# Shaping a minibinder for an S4 domain protein

The target is an RNA-binding S4 domain-containing protein from Alphaproteobacteria, possibly a single domain of it. The site consists mostly of strands and loops, where nonpolar side chains lie among charged ones.

Target sequence: MRIDKLLYFLRFARSRSAASGVIATGTVRRNGERITKTSQAIHAGDILTLPLAGGVRLVEVLALPDRRGSARDAQACYRVLDPHGQSDIAASPEQPLKGTPDP

Starting minibinder, 90 residues: QEEEEEARIDRFLRRYGLSLRMAKRSLRQIDRALRMENPTEKQVMAYIDLALYWMDRLEEDSVYYRRFRRGRDKLEALLREVRAAAAAQQ

Here is the predicted structure of the unmutated complex.
């Protein structure tokens, strides 16, 4: 699945344009490699390094959504990595989205 | 003073939309990652990426830059161990 769609569907970006902007900063990485294309294919099991408004998050993709659904639908598709057991807790909400998960 | 230096670093980071509190959280994440049992290559690489992210946004003479650099070096050593263990199991 294209990373720009994925970031939009998972609610890490408010639009595909916003997702493209985050990717264009050159700060998004996949499995230790920098993402250079908005069309980069992402698969379940990939680990993304995402510069989000609340900080840099390490996100494991658990499933690929087929649309932008609810926040709960999005949260079911990924896990935030943290060694102290955050895998057992729903991903910490980025700040409730009044505005933006801007970089 | 230490307090003044931290305030300066925090003001510098705020120009990027970041804060020293966020950097300290990331250092704790790296410390915990170094103690993971049976980490995967992808996991270790992700934490190396986290260290590199902060090193790009901190002054090289900053104590926090050096802490992230040390964390990166330890994570790179861990990655070599994980790769060696994976190769031995094939």
């Amino acid at each position: 699945m294209r990373i720009d769609k994925l970031l939009y569907f998972l609610r890490f970006a408010r639009s595909r344009s916003a997702a493209s902007g985050v990717i264009a900063t050159g700060t998004v990485r996949r499995n230790g490699e920098r993402i250079t294309k908005t069309s980069q294919a992402i698969h379940a099991g990939d680990i993304l390094t995402l510069p989000l408004a609340g900080g840099v998050r390490l996100v494991e993709v658990l499933a690929l959504p087929d649309r932008r659904g609810s926040a709960r639908d999005a949260q079911a598709c990924y896990r935030v990595l943290d060694p102290h057991g955050q895998s057992d807790i729903a991903a910490s909400p980025e700040q409730p989205l009044k505005g933006t998960p801007d970089p | 003073q230490e307090e003044e230096e931290e305030a300066r670093i925090d003001r510098f980071l705020r120009r990027y939309g970041l804060s020293l509190r966020m950097a300290k959280r990331s250092l704790r994440q790296i410390d915990r990652a170094l103690r993971m049992e049976n980490p995967t290559e992808k996991q270790v690489m992700a934490y190396i990426d986290l260290a590199l992210y902060w090193m790009d946004r901190l002054e090289e003479d900053s104590v926090y830059y050096r802490r992230f650099r040390r964390g990166r070096d330890k994570l790179e050593a861990l990655l070599r161990e994980v790769r060696a263990a994976a190769a031995a199991q094939q």

All structures and binding effects described here are predicted by computer, and none has been measured in a laboratory. Each mutant is made from the best design so far, called the parent, and is compared with it. Mutations, always in the binder, carry forward only when a mutant becomes the new parent.

## 1. Y47L

Binder Y47, in helix 3, rests against target L58 and P83. Is a gain, a loss or no change in binding predicted from Y47L?

A loss. The mutant cannot be placed reliably on the target, so its contacts are unknown. Leucine may cover this patch less well than a broad aromatic ring.

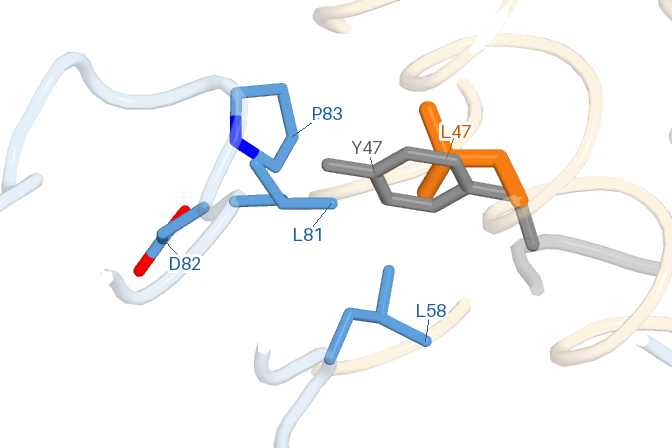
Y47L, with the old side chain in gray, the new one in orange, and target L58, L81, D82 and P83 in blue. Each close-up shows one of several predicted models, with close polar atoms joined by dashes; the text goes by what most predictions agree on, which may be fewer bonds.

## 2. A46P

Binder A46, in helix 3, sits against target I47. Does A46P favour predicted binding or disfavour it?

It disfavours it. No dependable pose emerges. Proline lacks the backbone NH needed for helical hydrogen bonding and probably distorts this helix.

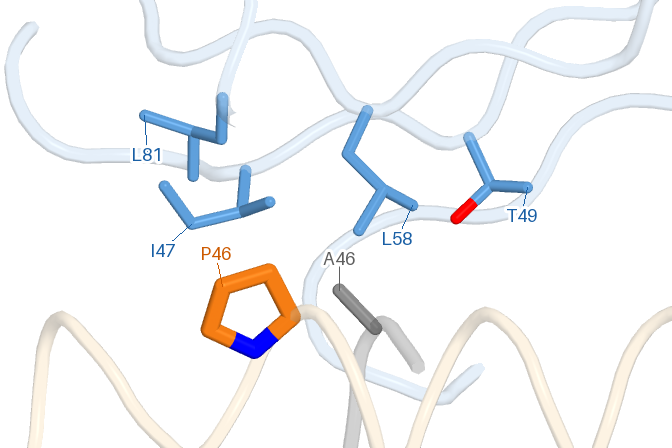
A46P beside target I47, T49, L58 and L81.

## 3. Q43S

Binder Q43, in helix 3, only grazes target I47 and L81. How is Q43S expected to alter recognition of the target?

Recognition worsens greatly, and the binder's position becomes uncertain. Serine has a shorter reach, but glutamine's faint contacts do not explain so large an effect.

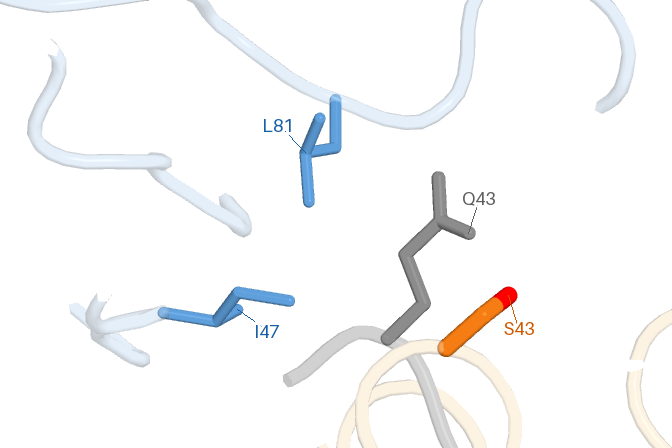
Q43S beside target I47 and L81.

## 4. K42Y

Binder K42, in helix 3, touches target N31 and I47 and forms a salt bridge with target D46. Would you label K42Y a gain, a loss or neutral for modelled binding?

A large loss, with no trustworthy pose. Tyrosine cannot keep the salt bridge, and its ring may fit poorly where a flexible chain lay.

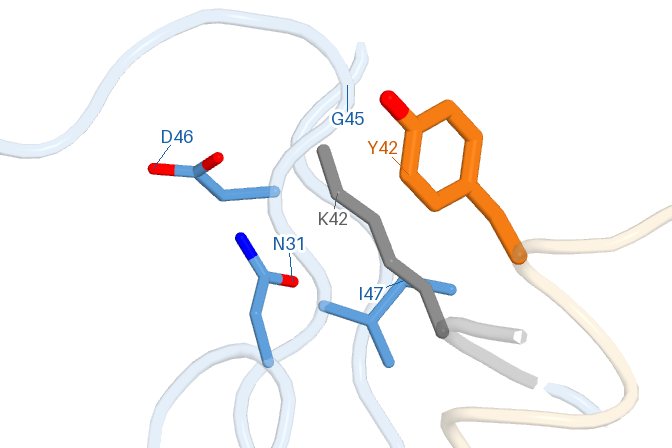
K42Y beside target N31, G45, D46 and I47.

## 5. Y53V

Binder Y53, in helix 3, lies against target P51 and V56. Would you expect Y53V to destabilise the complex?

No, the complex is predicted to be much more stable, and this mutant becomes the parent. Valine meets target T27, R29 and T49. Binder L18 now reaches target T27, binder W54 meets target V56, and binder D56 forms a salt bridge with target R29, although binder R32 loses its bridge to target D82. Removing the bulky ring plausibly lets neighbouring residues settle onto the target.

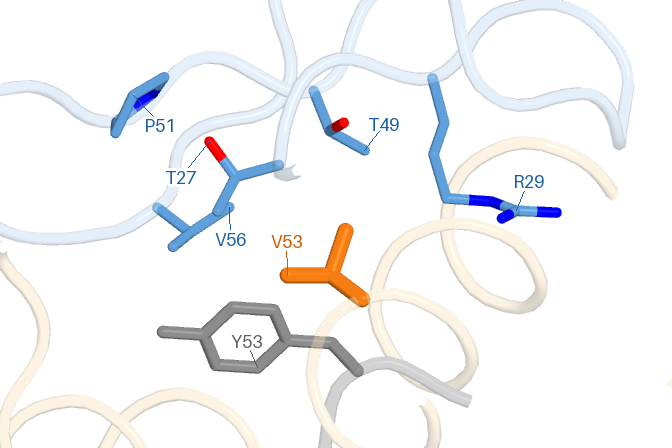
Y53V beside target T27, R29, T49, P51 and V56.

## 6. K42Y+V53I

Binder K42 now hydrogen-bonds to the backbone of target G45, while binder V53 touches target T27, R29 and T49. Is the prediction for K42Y+V53I a gain, a loss or no change?

A large loss, with no reliable placement. K42Y is the likelier cause, given its effect alone on the starting design, but the effect of V53I is not isolated.

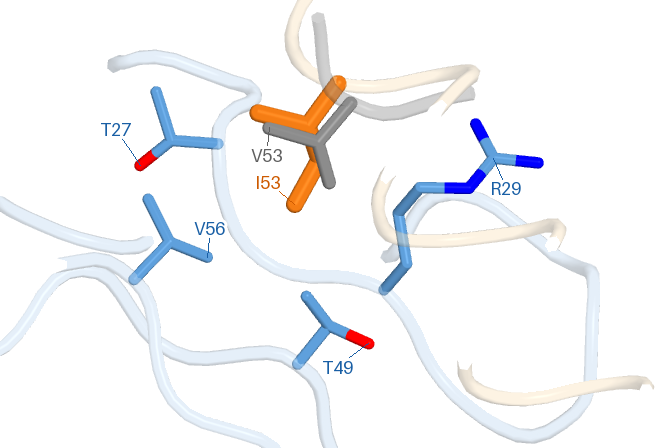
V53I beside target T27, R29, T49 and V56.

## 7. V53M

Binder V53 still sits against target T27, R29 and T49. Does V53M favour or disfavour computed binding?

It favours it, and this mutant becomes the parent. Methionine keeps target T27 and R29 and reaches V56. Binder L18 gains target P51, binder Q29 hydrogen-bonds to target D82, and binder K42 meets target E60, while binder A46 loses its packing against target I47. A flexible, unbranched chain probably supplies reach without tyrosine's rigid bulk.

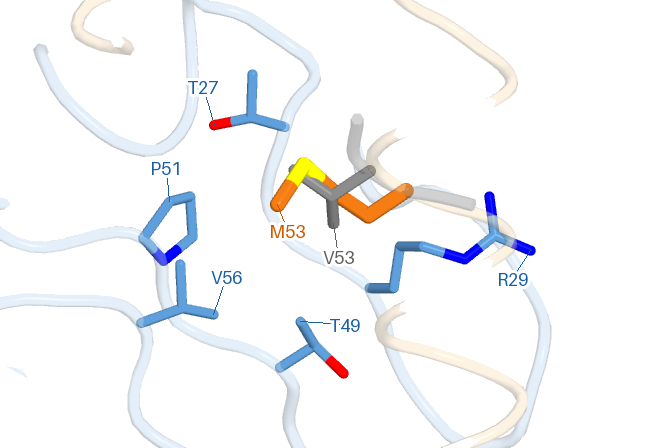
V53M beside target T27, R29, T49, P51 and V56.

## 8. A46N

Binder A46 now nestles against target L58 and L81. What does A46N do to predicted recognition?

Recognition worsens sharply. Asparagine only brushes target I47, L58 and L81. Binder Y16, M22 and R32 gain contacts, but binder Q29 loses target D82 and binder K42 loses target G45 and E60. A larger, polar group seems ill suited to this nonpolar spot.

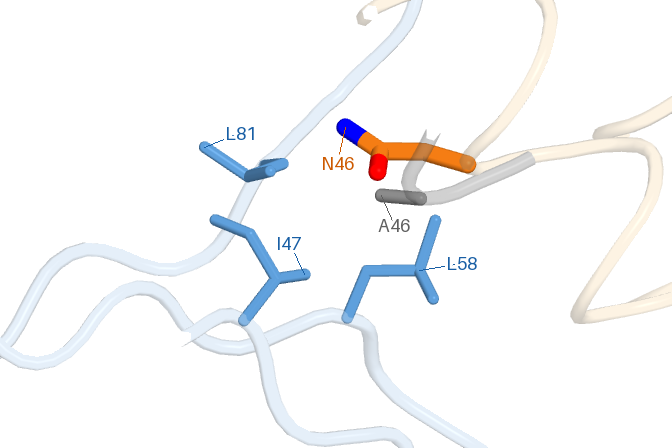
A46N beside target I47, L58 and L81.

## 9. R25Y+Q43Y

Binder R25, in helix 2, skims target G54, G55, G85, Q86 and I89. Binder Q43 now leans on target L81 and hydrogen-bonds to its backbone. Is R25Y+Q43Y a gain, a loss or neutral for predicted binding?

A large loss. No convincing pose is found. Losing the glutamine's hydrogen bond may matter, but either tyrosine could be responsible.

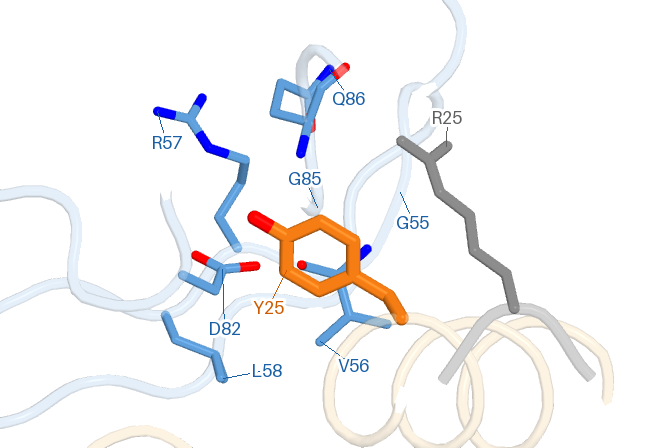
R25Y, overlaid on the parent's pose, near target G55, V56, R57, L58, D82, G85 and Q86.

## 10. A46F

The methyl group of binder A46 faces target L58 and L81. Would you expect A46F to destabilise the complex?

Yes, strong destabilisation is predicted, and the pose is unresolved. Phenylalanine is nonpolar yet fares badly, as asparagine does, which suggests that space here is tight.

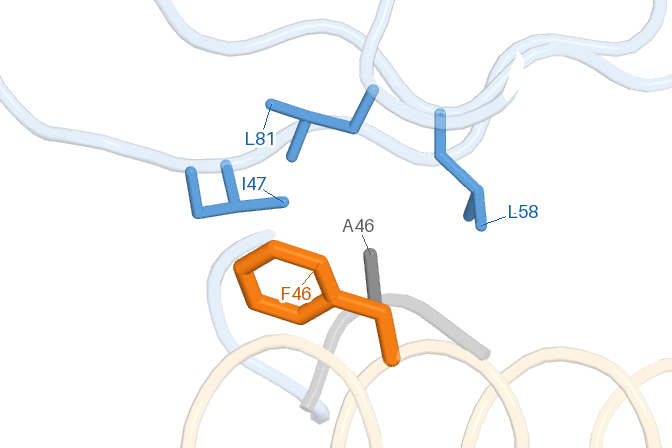
A46F beside target I47, L58 and L81.

## 11. M45Q+D49M

In helix 3, binder M45 touches target I47. Binder D49 forms a salt bridge with target R29 and a hydrogen bond to the backbone of target G32. Does M45Q+D49M bring a modelled gain, a loss or no change?

A large loss. Binder Q45 hardly reaches target I47, and binder M49 lies against target N31, G32 and I47 without aspartate's polar bonds. Binder M53 trades target R29 for T49. Lost charge pairing and weaker packing could both contribute.

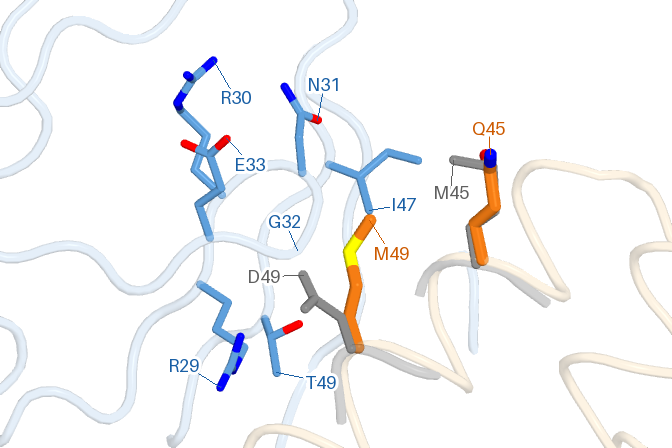
M45Q+D49M near target R29, N31, G32, I47 and T49.

## 12. Y16W

Binder Y16, in helix 1, has only glancing contact with target T25 and T27. Is Y16W predicted to favour binding or disfavour it?

It disfavours it. Tryptophan makes the same marginal contacts, while binder L18 loses target P51. The larger ring may disturb the adjoining binder loop.

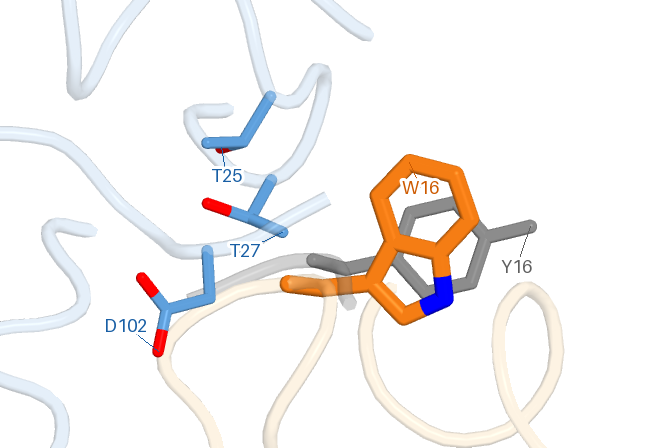
Y16W beside target T25, T27 and D102.

## 13. W54E

Binder W54, in helix 3, only brushes target V56 in this parent. How does W54E alter modelled recognition?

Recognition worsens greatly. Glutamate also brushes target V56, but the binder shifts. Binder L18 loses target T27 and P51, binder Q29 loses target D82, and binder R25 approaches the like-charged target R57, though binder M22 and K42 find new contacts. Tryptophan may help hold the binder's helices in place.

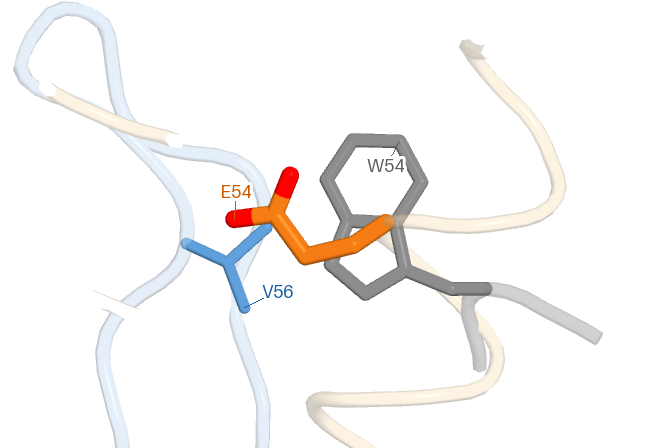
W54E beside target V56.

## 14. D49N+R57E

Binder D49 bonds with target R29 and G32. Binder R57, in helix 3, hydrogen-bonds to the backbone of target T25 and G26, near the positive target R34. Would you class D49N+R57E as a predicted gain, a loss or neutral?

A loss. Binder E57 touches target T27 and forms a salt bridge with target R34, but binder N49 keeps only its packing against target G32. Binder L52 loses target R29, while binder M53 gains target T49. The new bridge apparently cannot repay the polar bonds surrendered, though neither mutation is tested alone.

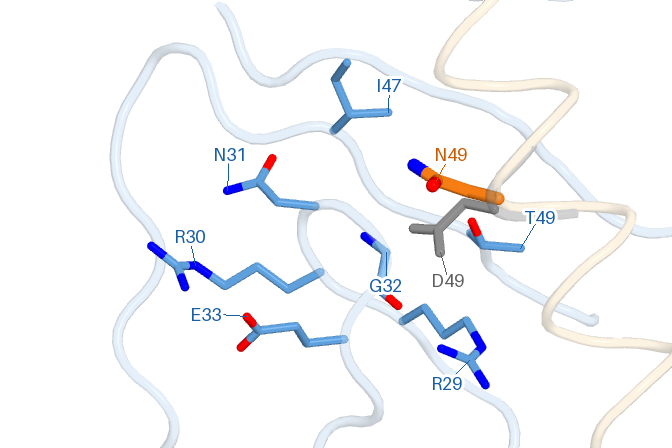
D49N near target R29, N31, G32, I47 and T49.

## 15. S26Y

Binder S26, in helix 2, scarcely meets target V56. Would you expect S26Y to destabilise the complex?

Yes, the complex is predicted to be far less stable. Tyrosine touches target V56 and I89 and hydrogen-bonds to the V56 backbone. However, binder L18 loses target T27 and P51, and binder Q29 loses target D82. Making room for the ring probably costs more elsewhere than it earns locally.

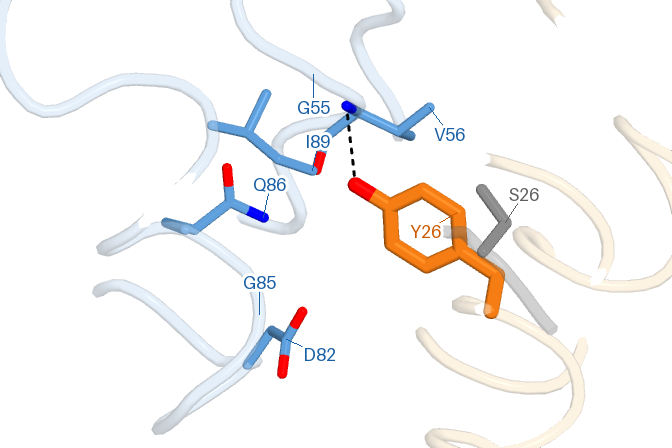
S26Y beside target G55, V56, D82, G85, Q86 and I89.

## 16. L52V

Binder L52, in helix 3, rests on target R29. Is the computed result of L52V a gain, a loss or no change?

Essentially no change, so the parent stays. Valine also touches target R29, suggesting that either nonpolar side chain suffices.

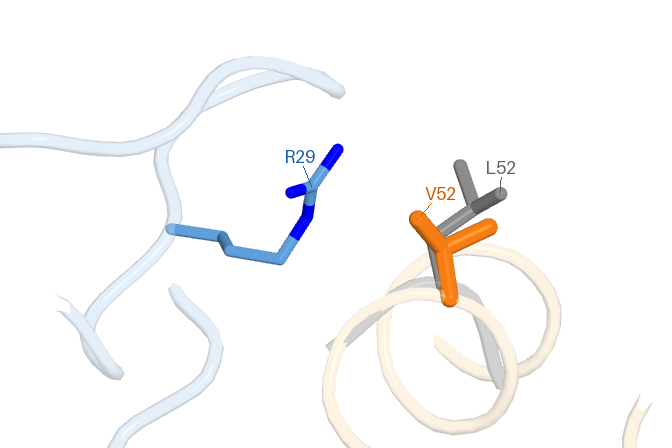
L52V beside target R29.

## 17. Q29R+Y47F

Binder Q29, in helix 2, hydrogen-bonds to target D82, and binder Y47 lies against target L58 and D82. Does Q29R+Y47F favour predicted binding or disfavour it?

It favours it, and both mutations are kept. The binder's new R29 forms a salt bridge with target D82, hydrogen-bonds to the backbone of target V56 and G85, and touches target Q86. Binder F47 retains tyrosine's contacts. The arginine's bonds are a plausible explanation, but removing the tyrosine hydroxyl may also contribute.

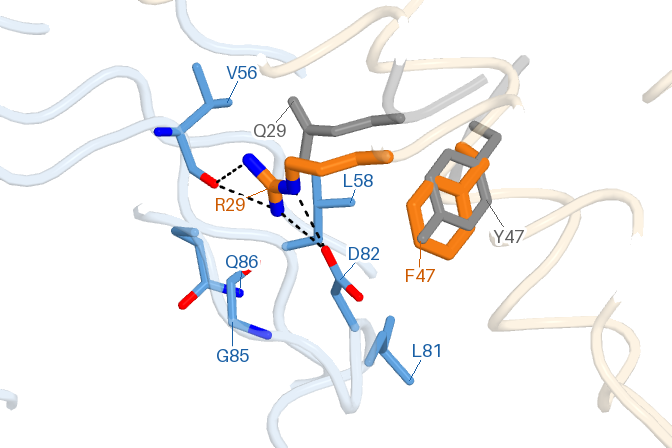
Q29R+Y47F beside target V56, L58, L81, D82, G85 and Q86.

## What this target wants from a binder

The best design overall is mutant 17, which differs from the start by Q29R+Y47F+Y53M. It is predicted to bind far better than the starting design, and its interface is modelled with confidence.

Final sequence: QEEEEEARIDRFLRRYGLSLRMAKRSLRRIDRALRMENPTEKQVMAFIDLALMWMDRLEEDSVYYRRFRRGRDKLEALLREVRAAAAAQQ

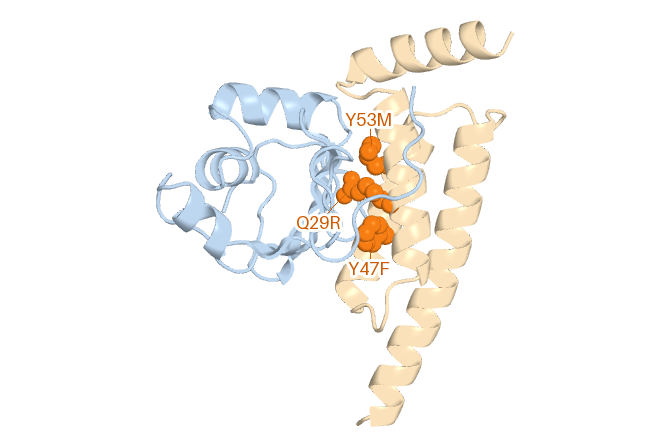
The whole final complex, with the target in pale blue, the binder in pale orange and the side chains changed by Q29R+Y47F+Y53M as orange spheres.

The predictions favour an interface built on binder helix 3, with a nonpolar centre. Small A46 fits against target L58 and L81, aromatic F47 against target L58 and D82, and L50 against target V56 and L58. At binder position 53, flexible methionine does better than valine, and valine much better than tyrosine. Binder M53 and the loop residue L18 both cover target T27 and P51.

Around this centre, the favoured design pairs charges and bonds to the target's backbone. Acidic binder D49 and D56 meet target R29, while basic binder R25, R29 and K42 meet target D88, D82 and E60, respectively. The long polar side chains of binder K42, Q43 and R57 reach backbone groups. Several of these roles rest on modelled contacts or paired mutations alone. Binder position 52 accepts leucine or valine.

The predictions argue against proline or larger side chains at binder position 46, leucine at 47, tyrosine at 42 and serine at 43, and probably against removing the charge at 49. Light contact does not make a position free to change: added bulk at binder 16 or 26, or glutamate at 54, weakens predicted binding and costs contacts elsewhere in the interface.